# Side-chain swaps in a minibinder against a bacterial YdhG-like domain-containing protein

The target was a bacterial YdhG-like domain-containing protein.

Target sequence: MPGWKREFGERLDALITREVPHVRKAVRWNSPFYGIEGQGWFLSFHVFTRYVKVTFFRGARLQPLPPGKGKDEDARWIDIHEDRFEEAEMAAWVRQAAVLPGWAGF

Starting binder sequence: MIEFRYGKPDEELQRLFKRNWPEVKRRLLEYVRENLGDDLGGEAENLLEAFERNGAKAYDVFYFFAITFGDEAVDYALEVLN

Co-folded model of the target and the binder:
């Protein structure tokens, strides 16, 4: 398995921890989840063979809108390929997402 | 905002889901294997096993599976619960 996805996961984890003090972390269904106690989950990511999907459960409320969209009105995502990671944009999304009511799942 | 996602109350969805889990699981996996390929099929199988081990509820399974593999990936399985 290429190591760039492990490195991306570590960089994303560090970015989230830096931007959101006291972030709550969990791993469920082979995916890391990031949330805030009492507010629910704002982000998860899932590793695929050729990319990593980063999902914002209230992505429709972020500026700019993350490009990935489905039928759910709120969730949006961005698929990260082995390419430049846009840290400033990701950090801005994380800061915005962390102050919204998140997904109340598990 | 409260909605009856998937056309029925969450408790009813959960009861039908639990009763029909083997067929629901089979249909979720079948869609991915037939339409998205064997690599994604293997990933779907791993996710479905993780759902089982964690006792994931119907709403969470369908929601997260659709986000992960696409909205159409759950349509066939949802027919079991009509």
């Amino acid at each position: 398995m290429p190591g760039w996805k492990r490195e991306f996961g570590e960089r994303l984890d560090a970015l989230i921890t830096r931007e959101v003090p006291h972030v709550r972390k969990a791993v469920r269904w082979n995916s890391p989840f990031y949330g805030i106690e009492g507010q629910g989950w704002f982000l998860s990511f899932h590793v695929f063979t050729r990319y990593v999907k980063v999902t914002f459960f209230r992505g429709a409320r972020l500026q700019p809108l993350p490009p990935g969209k489905g039928k759910d009105e709120d969730a949006r995502w961005i698929d990260i390929h082995e390419d430049r990671f846009e840290e400033a944009e990701m950090a801005a999304w994380v800061r915005q997402a962390a102050v919204l009511p998140g997904w109340a799942g598990f | 905002m409260i909605e009856f996602r998937y056309g029925k109350p969450d408790e009813e969805l959960q009861r039908l889901f639990k009763r029909n889990w083997p067929e629901v699981k089979r249909r979720l996996l079948e869609y991915v294997r037939e339409n998205l390929g064997d690599d994604l099929g293997g990933e779907a199988e791993n996710l479905l096993e993780a759902f089982e081990r964690n006792g994931a509820k119907a709403y969470d399974v369908f929601y997260f599976f659709a986000i992960t593999f696409g909205d159409e990936a759950v349509d066939y399985a949802l027919e079991v619960l009509n």

Every structure and every effect on binding described here came from computation rather than from an experiment.

## E43R and F69K

Swapping E43R and F69K together into the starting binder, the initial template, decreased predicted affinity. Binder E43, in helix 2, had only grazed target V47, F48 and T49, while F69, in helix 3, had rested against target F48. The mutant could not be placed reliably on the target. Exchanging an aromatic ring for a charge beside F48 was a plausible cause, but its effect could not be separated from the charge reversal at position 43.

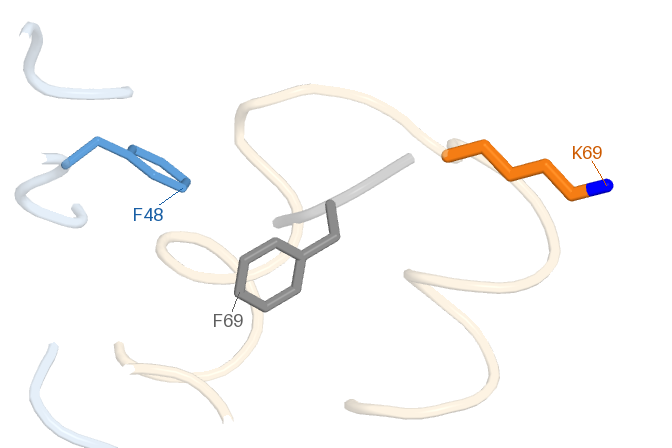
F69K beside target F48, with the mutant laid onto the template's pose; the old side chain is gray, the new one orange and target residues blue. The close-ups each come from a single predicted structure, whose polar contacts are dashed; the description keeps to bonds found in a majority of the models.

## D71E

Predicted binding was weaker with D71E. In helix 4 of the binder, D71 had lain against target G70 and K71 and hydrogen-bonded to the K71 backbone. No dependable arrangement emerged for the mutant. Glutamate keeps the charge but adds a methylene group, which suggested that this target loop suited a short side chain.

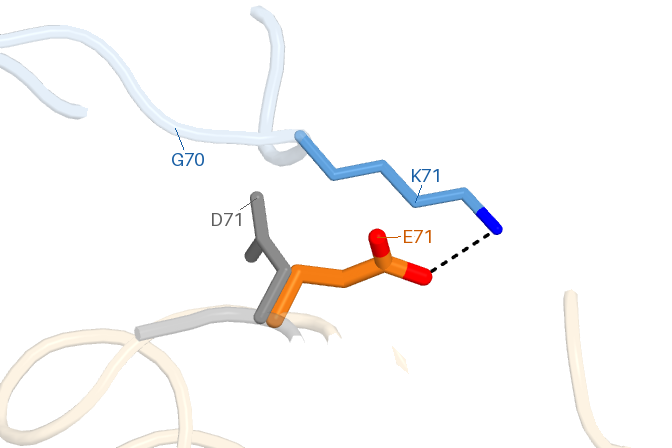
D71E with target G70 and K71.

## F51M

F51M left predicted affinity about the same, and the template was retained. Methionine at this helix 2 position leaned on target W29 as phenylalanine had, so a flexible nonpolar chain appeared able to stand in for the ring. Elsewhere, binder Y6 gained contact with target K71 and D72, and binder F64 with target S31, while binder Y63 and D71 parted from target D72 and G70, respectively.

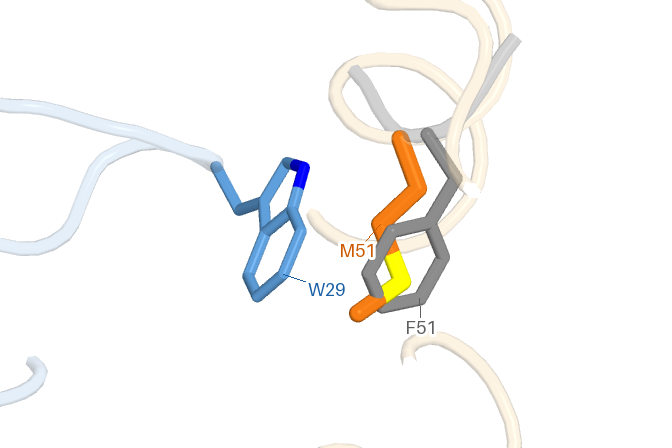
F51M next to target W29.

## R53K

The predicted effect of R53K was neutral, and the swap was not kept. Neither arginine nor lysine at this helix 2 position made lasting contact with the target. Exchanging one long, positive side chain for another presumably left the interface undisturbed.

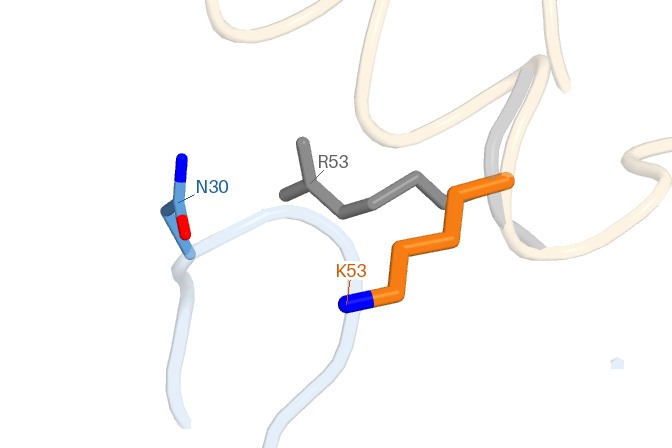
R53K with target N30.

## F51V

With F51V, predicted binding was essentially unchanged, so the template stayed. The smaller valine only brushed target W29, where phenylalanine had made full contact. As with methionine, binder Y6 reached target K71 and D72, while binder Y63 lost target D72 and binder D71 lost target G70. The starting binder apparently depended little on close packing at position 51, or compensated elsewhere.

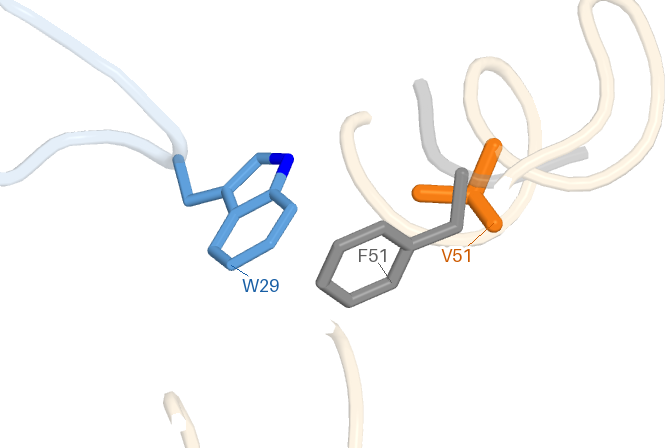
F51V near target W29, with the old binder laid onto the new pose.

## L47Y and I67L

The pair L47Y and I67L made no appreciable difference to predicted affinity and was set aside. In helix 2, tyrosine kept leucine's contact with target W29 and also reached H46. In helix 3, I67 had fitted against target T55, F57, A75 and W77, whereas leucine met only F57 and A75. Binder Y63 and D71 again lost target D72 and G70. A gain at one site may have offset a loss at the other, but neither swap was tested alone.

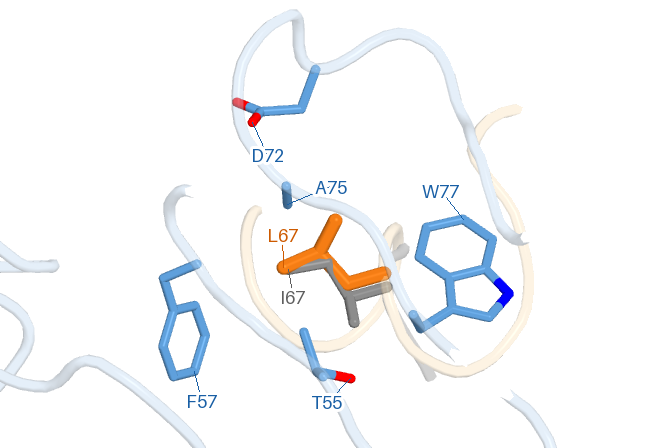
I67L among target T55, F57, D72, A75 and W77.

## T68D

Predicted affinity increased greatly with T68D, and this mutant became the template. In helix 3, threonine had contacted only target F48. Aspartate kept that contact, settled against target H46 and formed a hydrogen bond to it. A carboxylate is a good acceptor for a histidine ring NH, so this pairing probably accounted for the gain. It came despite lost contacts between binder L47 and target W29, binder I67 and target F57, and binder D71 and target G70.

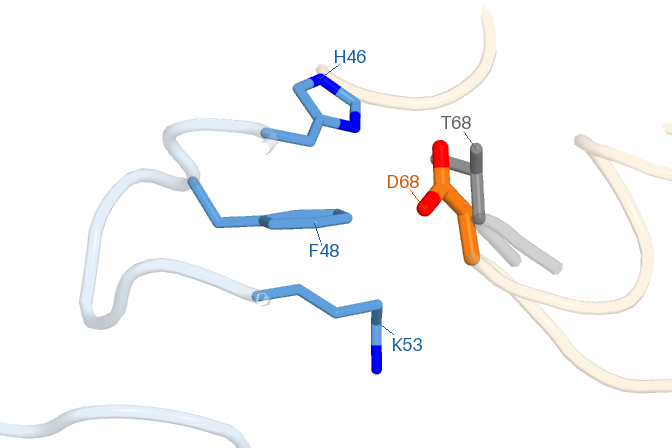
T68D with target H46, F48 and K53.

## F51I

F51I was predicted to impair binding severely and was discarded. Isoleucine still met target W29, as phenylalanine had, but the surroundings of that tryptophan changed: binder L47 regained contact, while binder N54 and D60 lost it. This rearrangement may have been costly. Neither loss of the ring nor β-branching was a sufficient explanation, since valine shares both features and had been tolerated. However, valine and methionine were tested before T68D, so the demands on position 51 may have depended on the template.

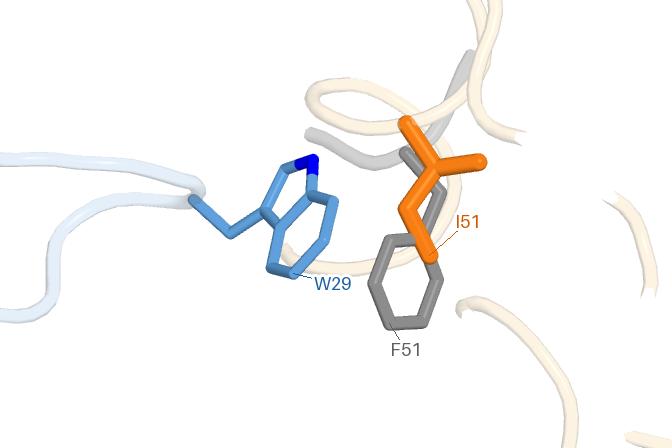
F51I against target W29.

## N54S

Predicted binding was neither stronger nor weaker with N54S, which was not adopted. The helix 2 asparagine had lain against target W29, and serine hydrogen-bonded to that residue instead. The new bond seemed to be worth about as much as the packing it replaced.

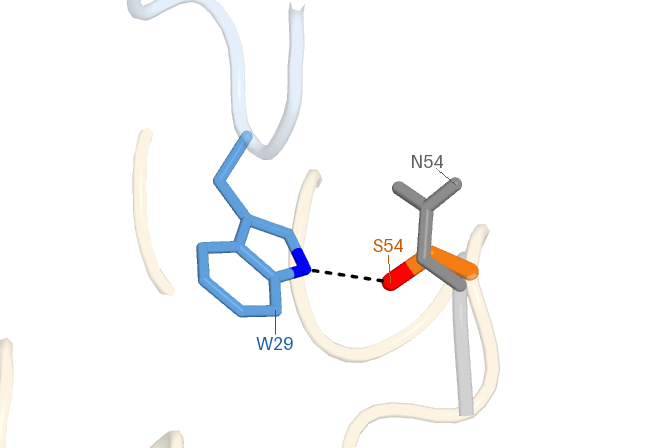
N54S beside target W29.

## E43D and F64I

Together, E43D and F64I had a positive predicted effect, and both entered the template. In the T68D template, binder E43 had contacted target F48 and hydrogen-bonded to the backbone and side chain of T49. Aspartate preserved these interactions and also sat closely against T49. In helix 3, isoleucine met the same aromatic target residues as F64 had: W29, F33, F57 and W103. Binder Y6 additionally reached target K71 and D72, and binder D39 reached target T49.

A shorter acid may have sacrificed less flexibility to make the same bonds, or isoleucine may have fitted the aromatic surface more comfortably. The gain could not be assigned to either swap.

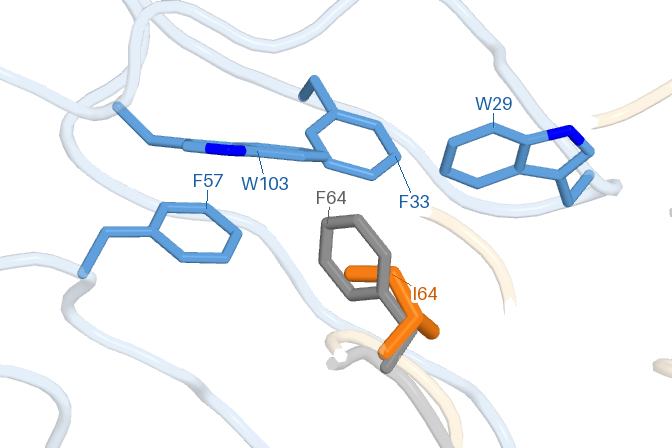
F64I among target W29, F33, F57 and W103.

## D43T and D71I

Combining D43T with D71I sharply decreased predicted affinity, and both aspartates stayed. Binder D43 had hydrogen-bonded to target T49, and binder D71 to the backbone of target K71. The mutant had no well-defined position on the target. Threonine lacks the carboxylate, and an isoleucine side chain cannot hydrogen-bond, so either swap could have loosened a polar attachment to a target loop.

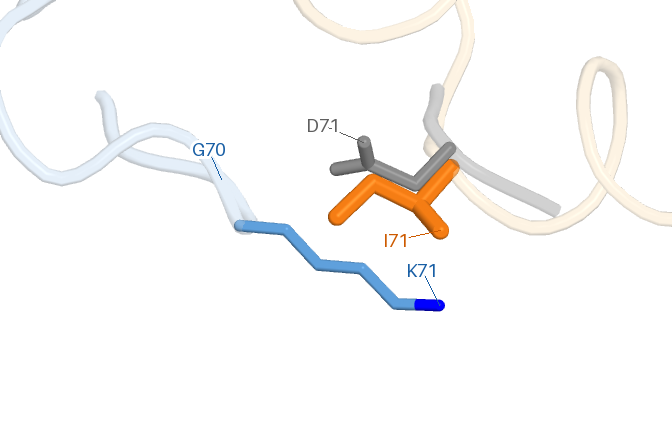
D71I with target G70 and K71, the mutant superimposed on the template's pose.

## D71N

Predicted affinity held steady with D71N, and the template kept its aspartate. Asparagine preserved both the contact with target K71 and the hydrogen bond to its backbone. Farther away, binder Y59 met target W103, and binder D60 bonded to the backbone of target F106. Alongside the glutamate and isoleucine mutants, this suggested that a short polar side chain mattered more at binder position 71 than a negative charge.

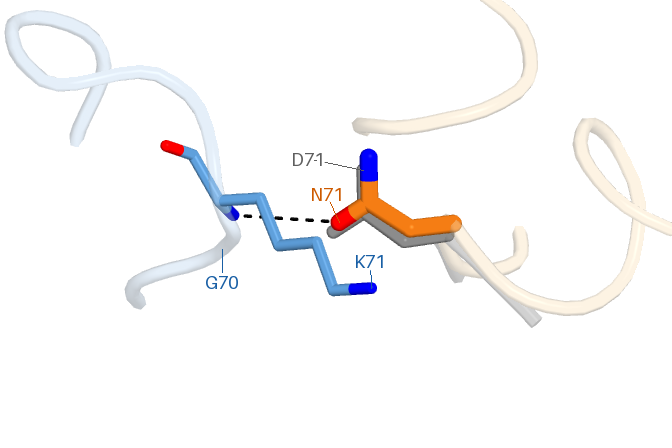
D71N beside target G70 and K71.

## Y59F

The predicted effect of Y59F was strongly negative, so tyrosine was retained. This helix 3 residue had only skimmed target W103, and phenylalanine made no persistent target contact. The binder shifted: its D60 hydrogen-bonded to target W103, and its V61 met target W29 and W103. Meanwhile, binder Y6, L40 and A56 lost target K71, Y51 and W29, respectively. The hydroxyl may have helped to set the binder's orientation, although tyrosine's own faint contact did not explain so large a loss.

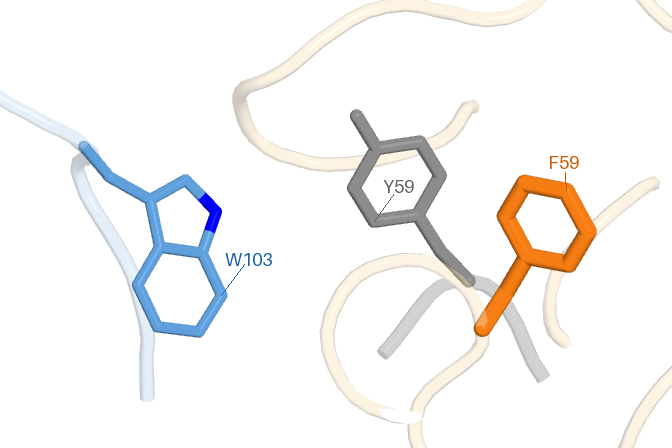
Y59F near target W103.

## D60Q

D60Q was predicted to improve binding and was carried into the template. Like aspartate, glutamine at this helix 3 position lay against target W29 and W103, but it added a hydrogen bond to the backbone of target G105. The neighboring binder Y59 also came against G105 and bonded to its backbone. Glutamine is longer than aspartate and can donate hydrogen bonds as well as accept them, which probably helped it engage the target's C-terminal loop.

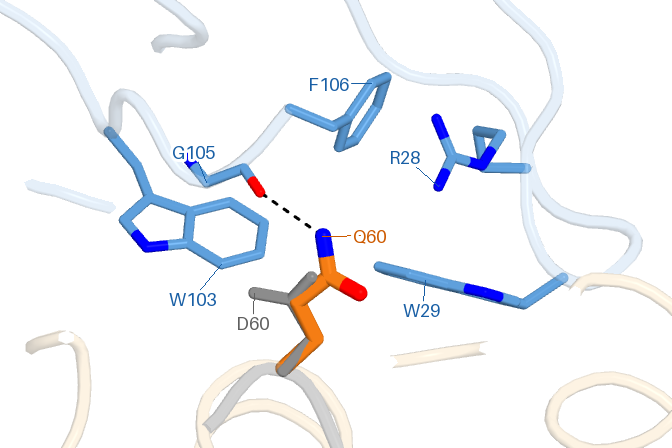
D60Q with target R28, W29, W103, G105 and F106.

## I67A

Predicted binding became much weaker with I67A, and the swap was dropped. Binder I67 had covered the largely nonpolar patch formed by target T55, F57, A75 and W77. With alanine, the modelled complex was too uncertain to assign contacts. A lone methyl group probably left uncovered a surface that leucine, in the earlier double mutant, had still partly occupied.

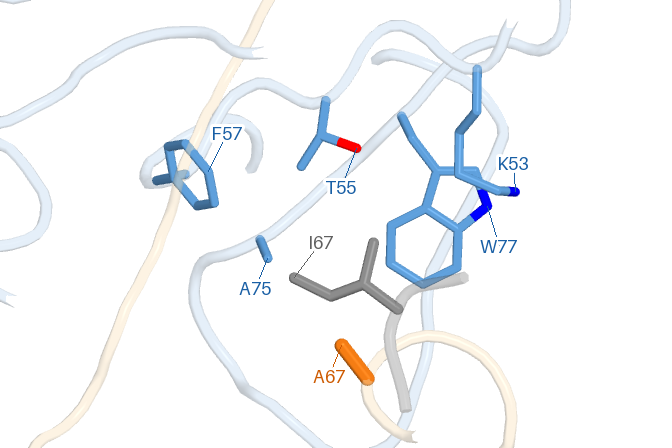
I67A with target K53, T55, F57, A75 and W77, the mutant overlaid on the template's pose.

## D39Y and Y63N

D39Y and Y63N together caused a large decrease in predicted affinity, leaving the template unchanged. In helix 2, D39 had contacted target T49 and R50 and formed a salt bridge with R50. In helix 3, Y63 had rested on target F57, D72 and W103. No trustworthy placement was found for the mutant. Loss of the charge pair, the aromatic packing or both could have been responsible.

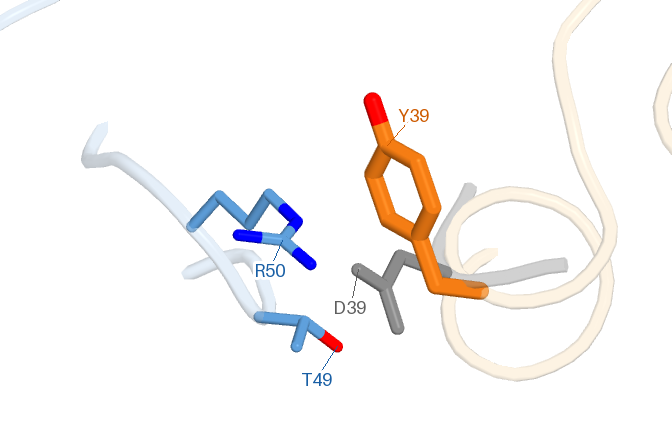
D39Y beside target T49 and R50, with the mutant laid onto the template's pose.

## The final design: E43D, D60Q, F64I and T68D

The best design overall was the template carrying E43D, D60Q, F64I and T68D. Its predicted binding was far stronger than that of the starting binder, and its interface was modelled with confidence.

Final binder sequence: MIEFRYGKPDEELQRLFKRNWPEVKRRLLEYVRENLGDDLGGDAENLLEAFERNGAKAYQVFYIFAIDFGDEAVDYALEVLN

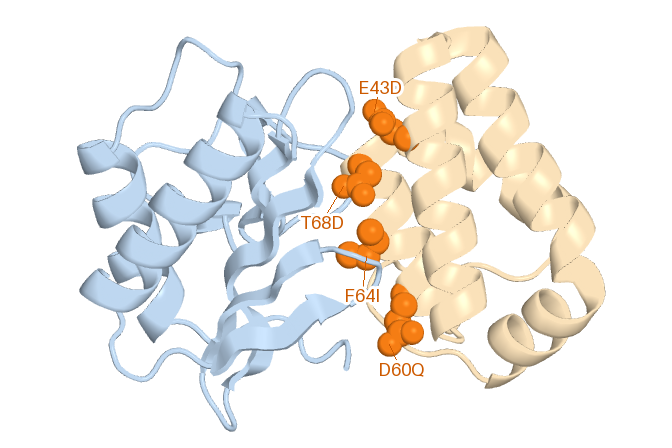
The whole final complex, with the target pale blue, the binder pale orange and the side chains that differ from the start as orange spheres.

## What the predictions favored against this target

Binder helix 3 carried the center of the interface. The predictions favored a bulky aliphatic residue at position 67, facing target T55, F57, A75 and W77. Nearby, tyrosine at 63 and a hydrophobic residue at 64 covered target F57 and W103, although neither position was varied alone. Polar side chains flanked this core: aspartate at 68 paired with target H46 and gave the largest predicted gain, while glutamine at 60 and tyrosine at 59 engaged the backbone of target G105.

Helices 2 and 4 held the target's loops. The favored design placed aspartates at binder positions 39 and 43, facing target R50 and T49, though the evidence for both came from paired swaps. Binder position 71 suited aspartate or asparagine beside target K71, which also formed a salt bridge with binder D75. Phenylalanine was the safest choice at binder position 51 against target W29, whereas positions 53 and 54 tolerated conservative swaps.

The predictions argued against shrinking binder I67 to alanine, removing the hydroxyl of Y59, lengthening D71 to glutamate, or placing isoleucine at 51 alongside D68. They also disfavored the pairs E43R with F69K, D43T with D71I, and D39Y with Y63N, each of which removed an acidic side chain facing a target loop.